Designing a nanobody against a DUF1844 domain-containing protein

Target, a DUF1844 domain-containing protein from unclassified Spirochaetota: MNRIGFNFVSYIMLLYQSGLIALGRIPNPLSTEVDLDIEETKSILDLLEMLKEKTAGNLDDEEIRTLDMVSETLRNGYIEELSKAATENKDRSSNEIDEGDEFEVH

Starting nanobody, numbered sequentially along the chain: QVQLQESGGGLVQPGGSLRLSCIASGRTFGIFAMGWFRQVPGKERTFVSGIGLVLGAKYYVNSVKGRFTISRDRAKNTVYLQMNSLKPEDTAVYYCAAYNPNEMEYYWGQGTQVTVSS

Backbone model:
């Protein structure tokens, strides 16, 4: 689409892809694993919020829509995963993600 | 087009250390995911460690976690793999890899041999 160079919209779409990977919605492109990384997801959300604040008044309509869509989608996924973990995990030792499974390729 | 060149492989004793380097050349390296894979003869190439898109989150296969450290120097367009506490099981050809998220394309180096001799 508009992938001829690196611009604000394409950068936000990279953050979106990174966020979807961190939420375990799509595979990591190198490890091919699908794993939830709540801390990385939060970091991406914090970066998106910082960008929204720093770019206020300086974005065109497409840039605003892209930033808002990506931020809302990732935030909703983050809240969903936090809610799911809180509901399902009465004892963290029995339901924690095995570190070995996060980084295996196959 | 991206070209990757590994260096730093060699022969070490168990418990030793090596540092692998991978220099990338070509356009748009700053946005690529970068990482290391390894291959033992007769087996498929397997993921070892990677640096994710944008924020550079670091990922490790479980068998190397705590022993290997991946890092990136964007100014030199280089990715490193510091390998400590090496075991005979770490013996393999190590490949540098890059993923271009815009083109959904993978690039590979030629590989560097790491041998951990008992």
């Amino acid at each position: 689409m508009n992938r001829i160079g690196f611009n604000f919209v394409s950068y936000i779409m990279l953050l979106y892809q990174s966020g979807l990977i961190a939420l375990g919605r799509i595979p990591n492109p190198l490890s091919t694993e699908v794993d939830l990384d709540i801390e990385e997801t939060k970091s991406i959300l914090d970066l998106l919020e910082m960008l929204k604040e720093k770019t206020a008044g300086n974005l065109d309509d497409e840039e605003i829509r892209t930033l808002d869509m990506v931020s809302e989608t990732l935030r909703n996924g983050y809240i969903e995963e936090l809610s799911k973990a809180a509901t399902e995990n009465k004892d963290r030792s029995s339901n924690e993600i095995d570190e070995g499974d996060e980084f295996e390729v196959h | 087009q991206v070209q990757l060149q590994e260096s730093g492989g060699g022969l070490v004793q168990p418990g030793g250390s090596l540092r692998l380097s991978c220099i990338a050349s070509g356009r748009t390296f700053g946005i690529f995911a970068m990482g290391w894979f390894r291959q033992v003869p007769g087996k498929e190439r397997t993921f070892v460690s990677g640096i994710g898109l944008v924020l550079g989150a670091k990922y490790y296969v479980n068998s190397v976690k705590g022993r290997f450290t991946i890092s990136r120097d964007r100014a030199k367009n280089t990715v490193y793999l510091q390998m400590n506490s090496l075991k005979p099981e770490d013996t393999a050809v190590y490949y540098c890899a890059a993923y271009n998220p815009n083109e959904m394309e993978y690039y590979w180096g030629q590989g560097t041999q790491v041998t951990v001799s008992s």

All structures and binding outcomes here are predictions from modelled complexes, not measurements.

Round 1. What's the verdict on Leu55Tyr? Result: Unfavourable, with much weaker predicted binding. In CDR2, Leu55 nestles against the target's helical Ser43, Ile44 and Leu47. With tyrosine, no reliable complex emerges, perhaps because its long, rigid ring does not fit there. The starting nanobody remains the working design.

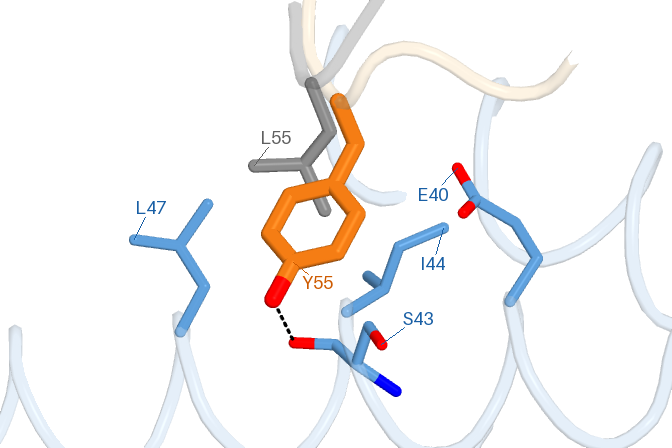
Leu55Tyr beside target Ser43, Ile44 and Leu47, with the old side chain gray, the new one orange and target residues blue. In every panel, a dashed line is a polar contact in that particular model; some don't hold up in repeat predictions, and the text doesn't count them.

Round 2. Ile31Arg + Ile51Val + Leu55Tyr + Tyr59Leu: good idea or bad? Result: Bad idea; predicted binding drops sharply, and the set is discarded. Arginine puts a charge where CDR1's Ile31 meets the target's hydrophobic Phe6 and Leu14. The binding mode is uncertain, though, and Leu55Tyr is damaging enough alone that we cannot judge its companions.

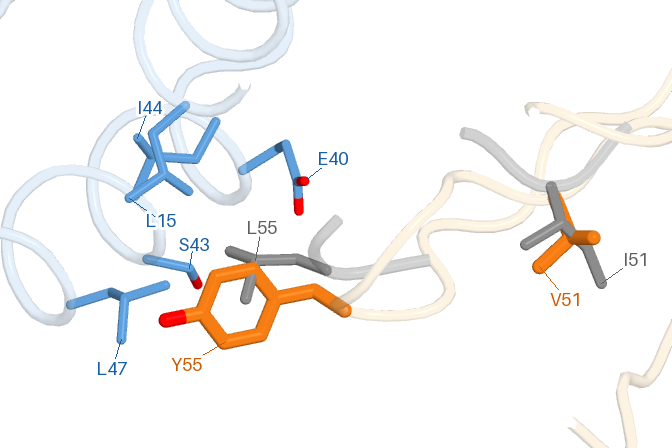
Leu55Tyr and Ile51Val with target Leu15, Ser43, Ile44 and Leu47.

Round 3. Does Leu53Ile + Leu55Ala + Ala57Ile + Tyr99Trp outperform the working design? Result: No, it is predicted to underperform badly and is set aside. The originals touch target Gln17, the Ile44 patch, Glu40 and Pro29, respectively. Alanine would give up most of Leu55's hydrophobic surface, but without a dependable model that explanation is a guess.

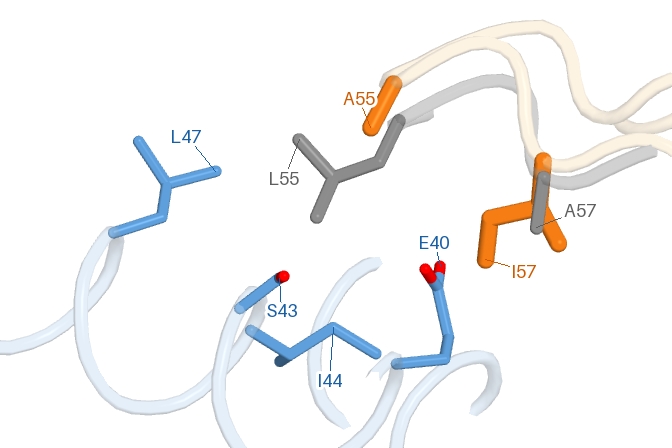
Leu55Ala and Ala57Ile with target Glu40, Ser43, Ile44 and Leu47.

Round 4. How does binding shift, if at all, with Ala33Met + Gly50Met + Pro101Tyr + Asn102Gln? Result: It shifts far downward in the prediction, so nothing is kept. The binder's small Ala33 and Gly50 both lie by target Leu30, and two methionines may crowd that loop residue. No convincing complex is available to check.

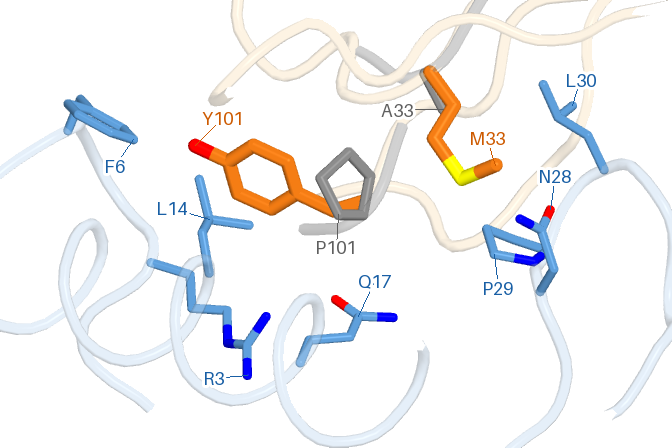
Pro101Tyr and Ala33Met with target Leu14, Gln17, Pro29 and Leu30.

Round 5. Does Pro101Tyr alone leave affinity intact? Result: No, predicted affinity drops, and proline stays. This CDR3 position trades target Leu14 for Gln17 as the nanobody repositions. Binder Phe29 and Phe32 gain contacts, while Ile31 leaves target Phe6 and Leu14, and binder Leu53 leaves target Gln17. Uncovering Leu14 may outweigh the gains.

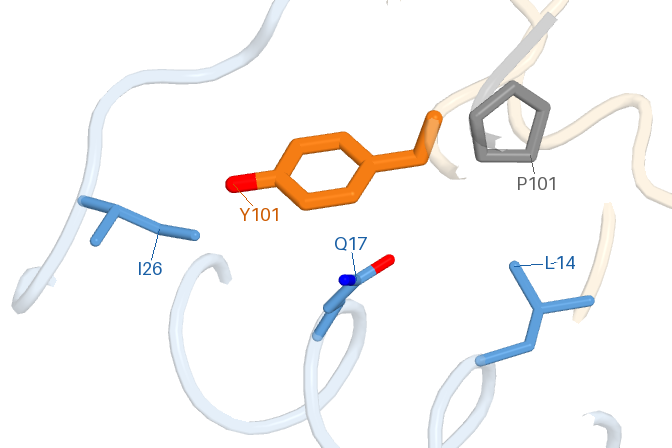
Pro101Tyr with target Leu14 and Gln17.

Round 6. What's the verdict on Phe32Leu? Result: Favourable, with much stronger predicted binding. CDR1's Phe32 has no steady partner, whereas leucine settles against target Leu14 and Ser18, suggesting that its smaller, branched shape suits this helix face. The nanobody shifts, losing contacts from Ile31 and Leu53. In exchange, its Phe29 meets target Phe6, its Pro101 meets target Gln17, and its Asn102 hydrogen-bonds to the backbone of target Ser10. This becomes the working design.

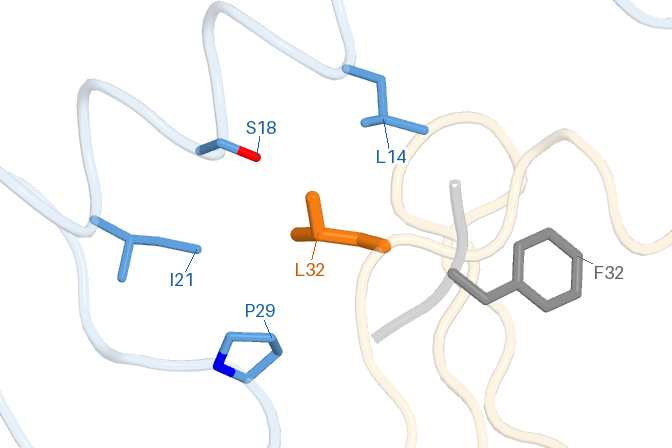
Phe32Leu with target Leu14, Ser18 and Ile21.

Round 7. Gly30Ser + Gly52Lys + Ala57Val + Pro101Phe: good idea or bad? Result: Good idea; predicted affinity rises, and all four carry forward. In CDR2, Lys52 forms a salt bridge with target Glu40, which Val57 contacts more fully than alanine did. Phe101 extends its position's reach from target Gln17 to Met13 and Leu14, good partners for a nonpolar ring. Ser30 stays marginal. The gains apparently outweigh losing Asn102's hydrogen bond and some of Leu55's contacts, though no single swap can claim credit.

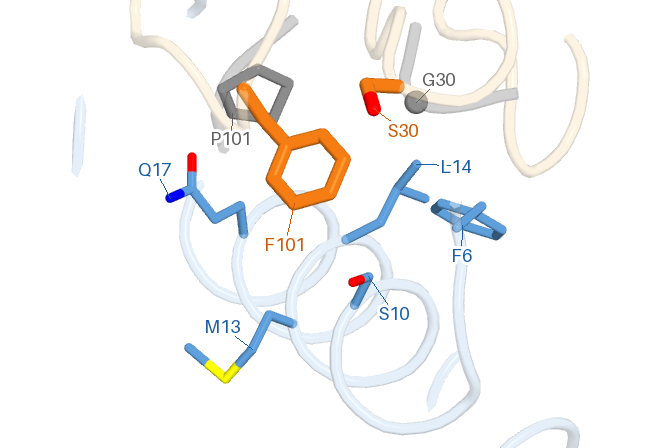
Pro101Phe and Gly30Ser with target Phe6, Met13, Leu14 and Gln17.

Round 8. Does Phe29Pro + Gly50Pro + Leu55Val + Tyr106His outperform the working design? Result: No, it falls far short in predicted binding and is dropped. The swaps disturb contacts with target Phe6, Ser43 and the Pro29 loop. Two prolines could also distort the binder's backbone, but the complex is too uncertain to tell.

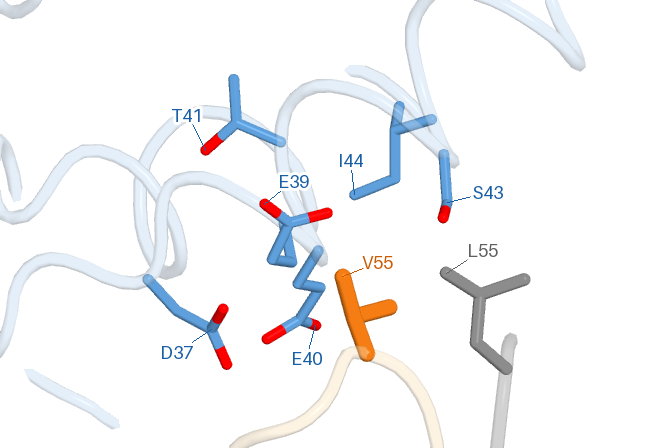
Leu55Val with target Glu40, Ser43 and Ile44.

Round 9. How does binding shift with Phe29Met + Ser30Gly + Gly35Gln + Gly50Arg? Result: Steeply downward, by prediction, and the working design stands. Methionine replaces the ring lying against target Gly5 and Phe6. Both original glycines skim target Leu30, where long polar side chains may lack room. With no trustworthy placement, this remains inference.

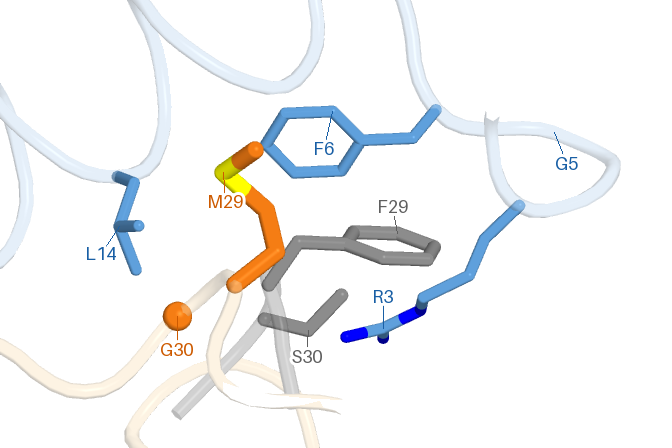
Phe29Met and Ser30Gly with target Gly5, Phe6 and Leu14.

Round 10. Does Leu32Tyr + Val57Ala + Tyr99Arg + Glu103Arg leave affinity intact? Result: No, predicted affinity plunges, and the set is rejected. No clear binding mode emerges. Position 32 regains a ring like the one leucine improved on, alanine offers target Glu40 less surface, and arginine replaces the tyrosine against target Pro29. Any of these could contribute.

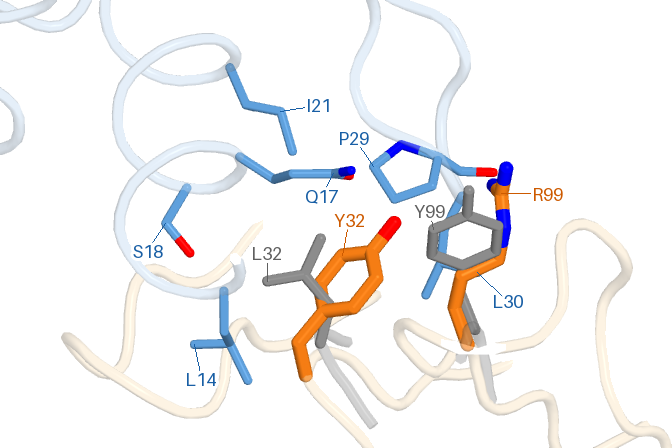
Leu32Tyr and Tyr99Arg with target Leu14, Ser18, Pro29 and Leu30.

Round 11. What's the verdict on Ser30Ala + Leu32Asn + Tyr99Ser + Tyr106Phe? Result: Unfavourable, with weaker predicted binding; none is retained. Polar Asn32 only grazes target Leu14, where leucine sat snugly. In CDR3, Ser99 and Phe106 touch target Leu30 but give up Pro29, including Tyr106's hydrogen bond to its backbone. Thinner packing at both sites is a plausible cause.

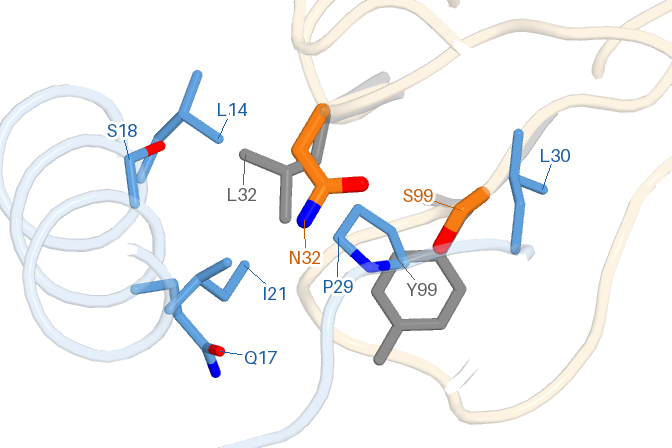
Leu32Asn and Tyr99Ser with target Leu14, Ile21, Pro29 and Leu30.

Round 12. Leu32Val + Gly35Arg + Val57Met + Tyr106Arg: good idea or bad? Result: Bad idea; predicted binding drops heavily, and we keep the working design. Valine shortens the side chain reaching target Leu14, while two arginines bring bulk and charge near the target's nonpolar Pro29 and Leu30. The complex cannot be placed reliably, so the cause is unresolved.

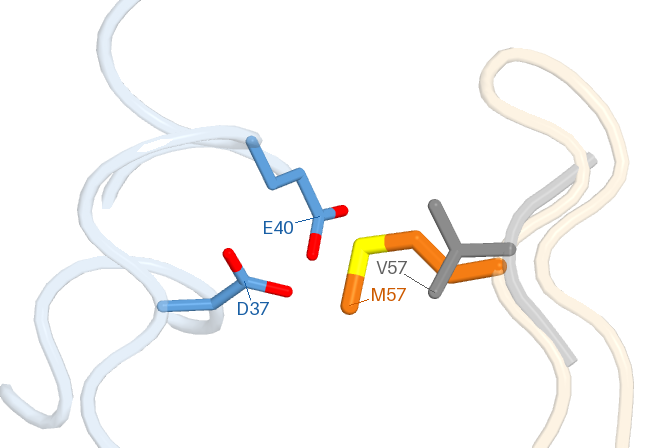
Val57Met with target Asp37 and Glu40.

Round 13. Does Thr28Ile + Phe29Leu + Asn102Met + Tyr106Leu outperform the working design? Result: Yes, it is predicted to bind better and takes over. Leu29 keeps hold of target Phe6, and Met102 joins it, where asparagine had no steady partner. Enclosing that ring in hydrophobic side chains may explain the gain. Ile28 makes no lasting contact, and binder Leu32 trades target Leu14 for Gln17. Leu106 merely brushes target Pro29 and Leu30, so Tyr106's hydrogen bond is dispensable in this combination.

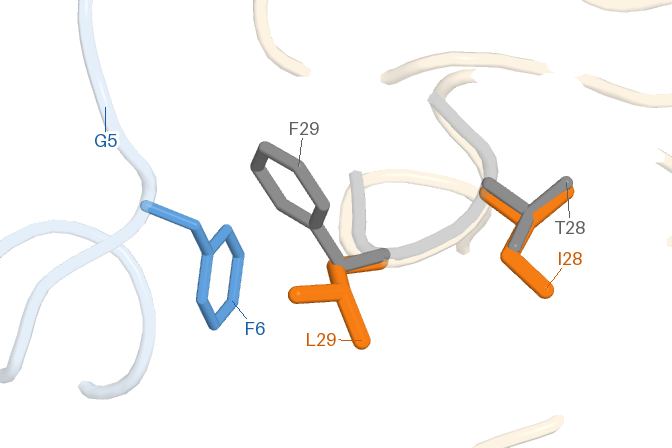
Phe29Leu and Thr28Ile with target Gly5 and Phe6.

Round 14. How does binding shift with Arg27Lys + Ser30Tyr + Ile31Leu + Gly35Ser? Result: Far downward in the prediction, so these are left behind. Much looks helpful: Lys27 avoids the like-charge encounter with target Arg3, Tyr30 reaches target Phe6, and Ser35 meets target Leu30. Binder Lys52 loses some packing against target Glu40, but the contacts do not readily explain so large a drop.

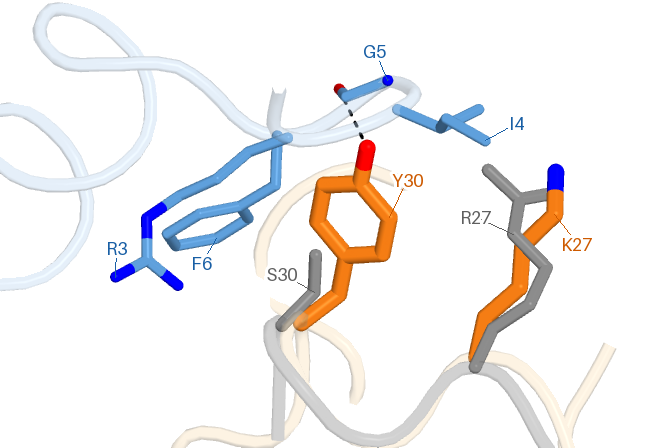
Ser30Tyr and Arg27Lys with target Arg3 and Phe6.

Round 15. Does Leu29Tyr + Ile31Thr + Tyr59Leu + Tyr99Trp leave affinity intact? Result: No, predicted affinity drops greatly, and the variant is discarded. Positions 29, 31 and 99 keep their partners. CDR2's Tyr59, however, hydrogen-bonds to target Asn28 and lies across Leu30 and Ser31, whereas leucine, shorter and lacking a hydroxyl, scarcely reaches Asn28. That loss is the likeliest cause, though it is not isolated.

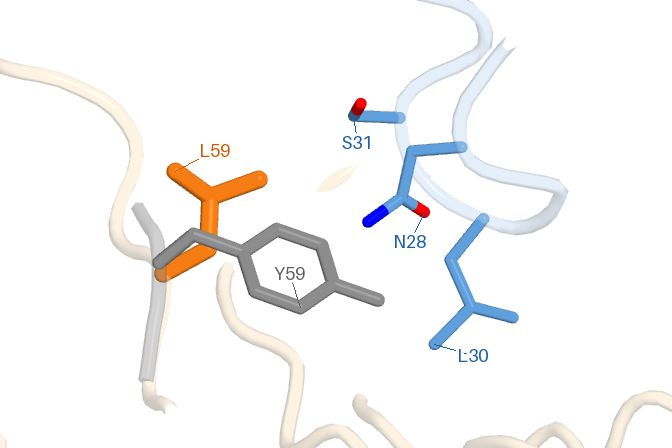
Tyr59Leu with target Asn28, Leu30 and Ser31.

Round 16. What's the verdict on Arg27Ile + Leu32Thr + Ala97Val + Phe101Leu? Result: Unfavourable, with weaker predicted binding, so the working design holds. Thr32 trades target Gln17 and Ile21 for Leu14, while Leu101 gains target Gln17 but gives up Phe6 and Met13. The smaller side chains seem to cost more than is gained by removing the charge near target Arg3 or bringing Val97 against target Leu30.

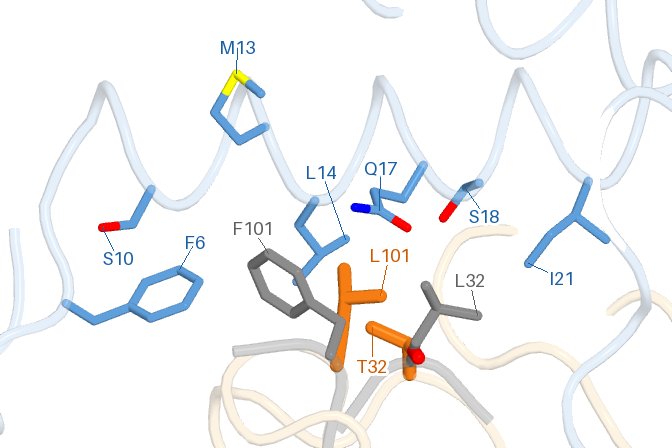
Phe101Leu and Leu32Thr with target Phe6, Met13, Leu14, Gln17 and Ile21.

The best design overall combines rounds 6, 7 and 13, and is predicted to bind far better than the start: QVQLQESGGGLVQPGGSLRLSCIASGRILSILAMGWFRQVPGKERTFVSGIKLVLGVKYYVNSVKGRFTISRDRAKNTVYLQMNSLKPEDTAVYYCAAYNFMEMELYWGQGTQVTVSS

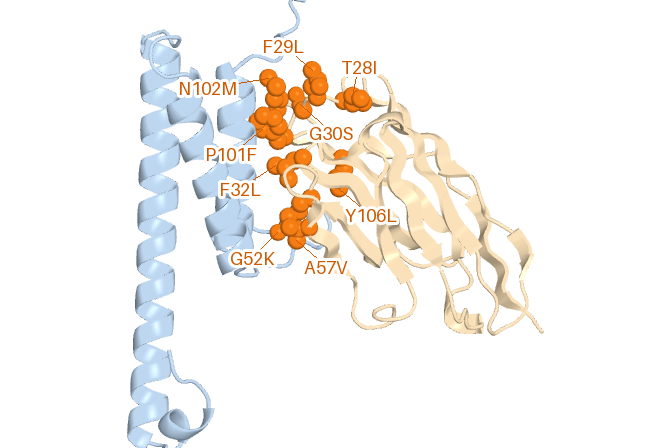
The final complex, target pale blue and binder pale orange, with side chains that differ from the start as orange spheres.

So what does this target want? The predictions favor hydrophobic cover for its Phe6 and the helix face from Met13 to Ile21. Leucine at binder position 32 has the clearest support, while Leu29, Val54, Phe101 and Met102 complete that surface. At target Glu40, they favor a positive Lys52 beside a compact Val57, with Leu55 against target Ser43. The target's loop from Asn28 to Ser31 is held by binder Ala33, Phe37, Phe47, Tyr99 and the hydrogen-bonding Tyr59.

The predictions argue against tyrosine at binder position 55 and, in the starting design, at 101. More tentatively, since the evidence comes from grouped swaps, they favor keeping Tyr59 and Tyr99, leaving the glycines at 35 and 50 unenlarged, and avoiding polar or shorter side chains at 32.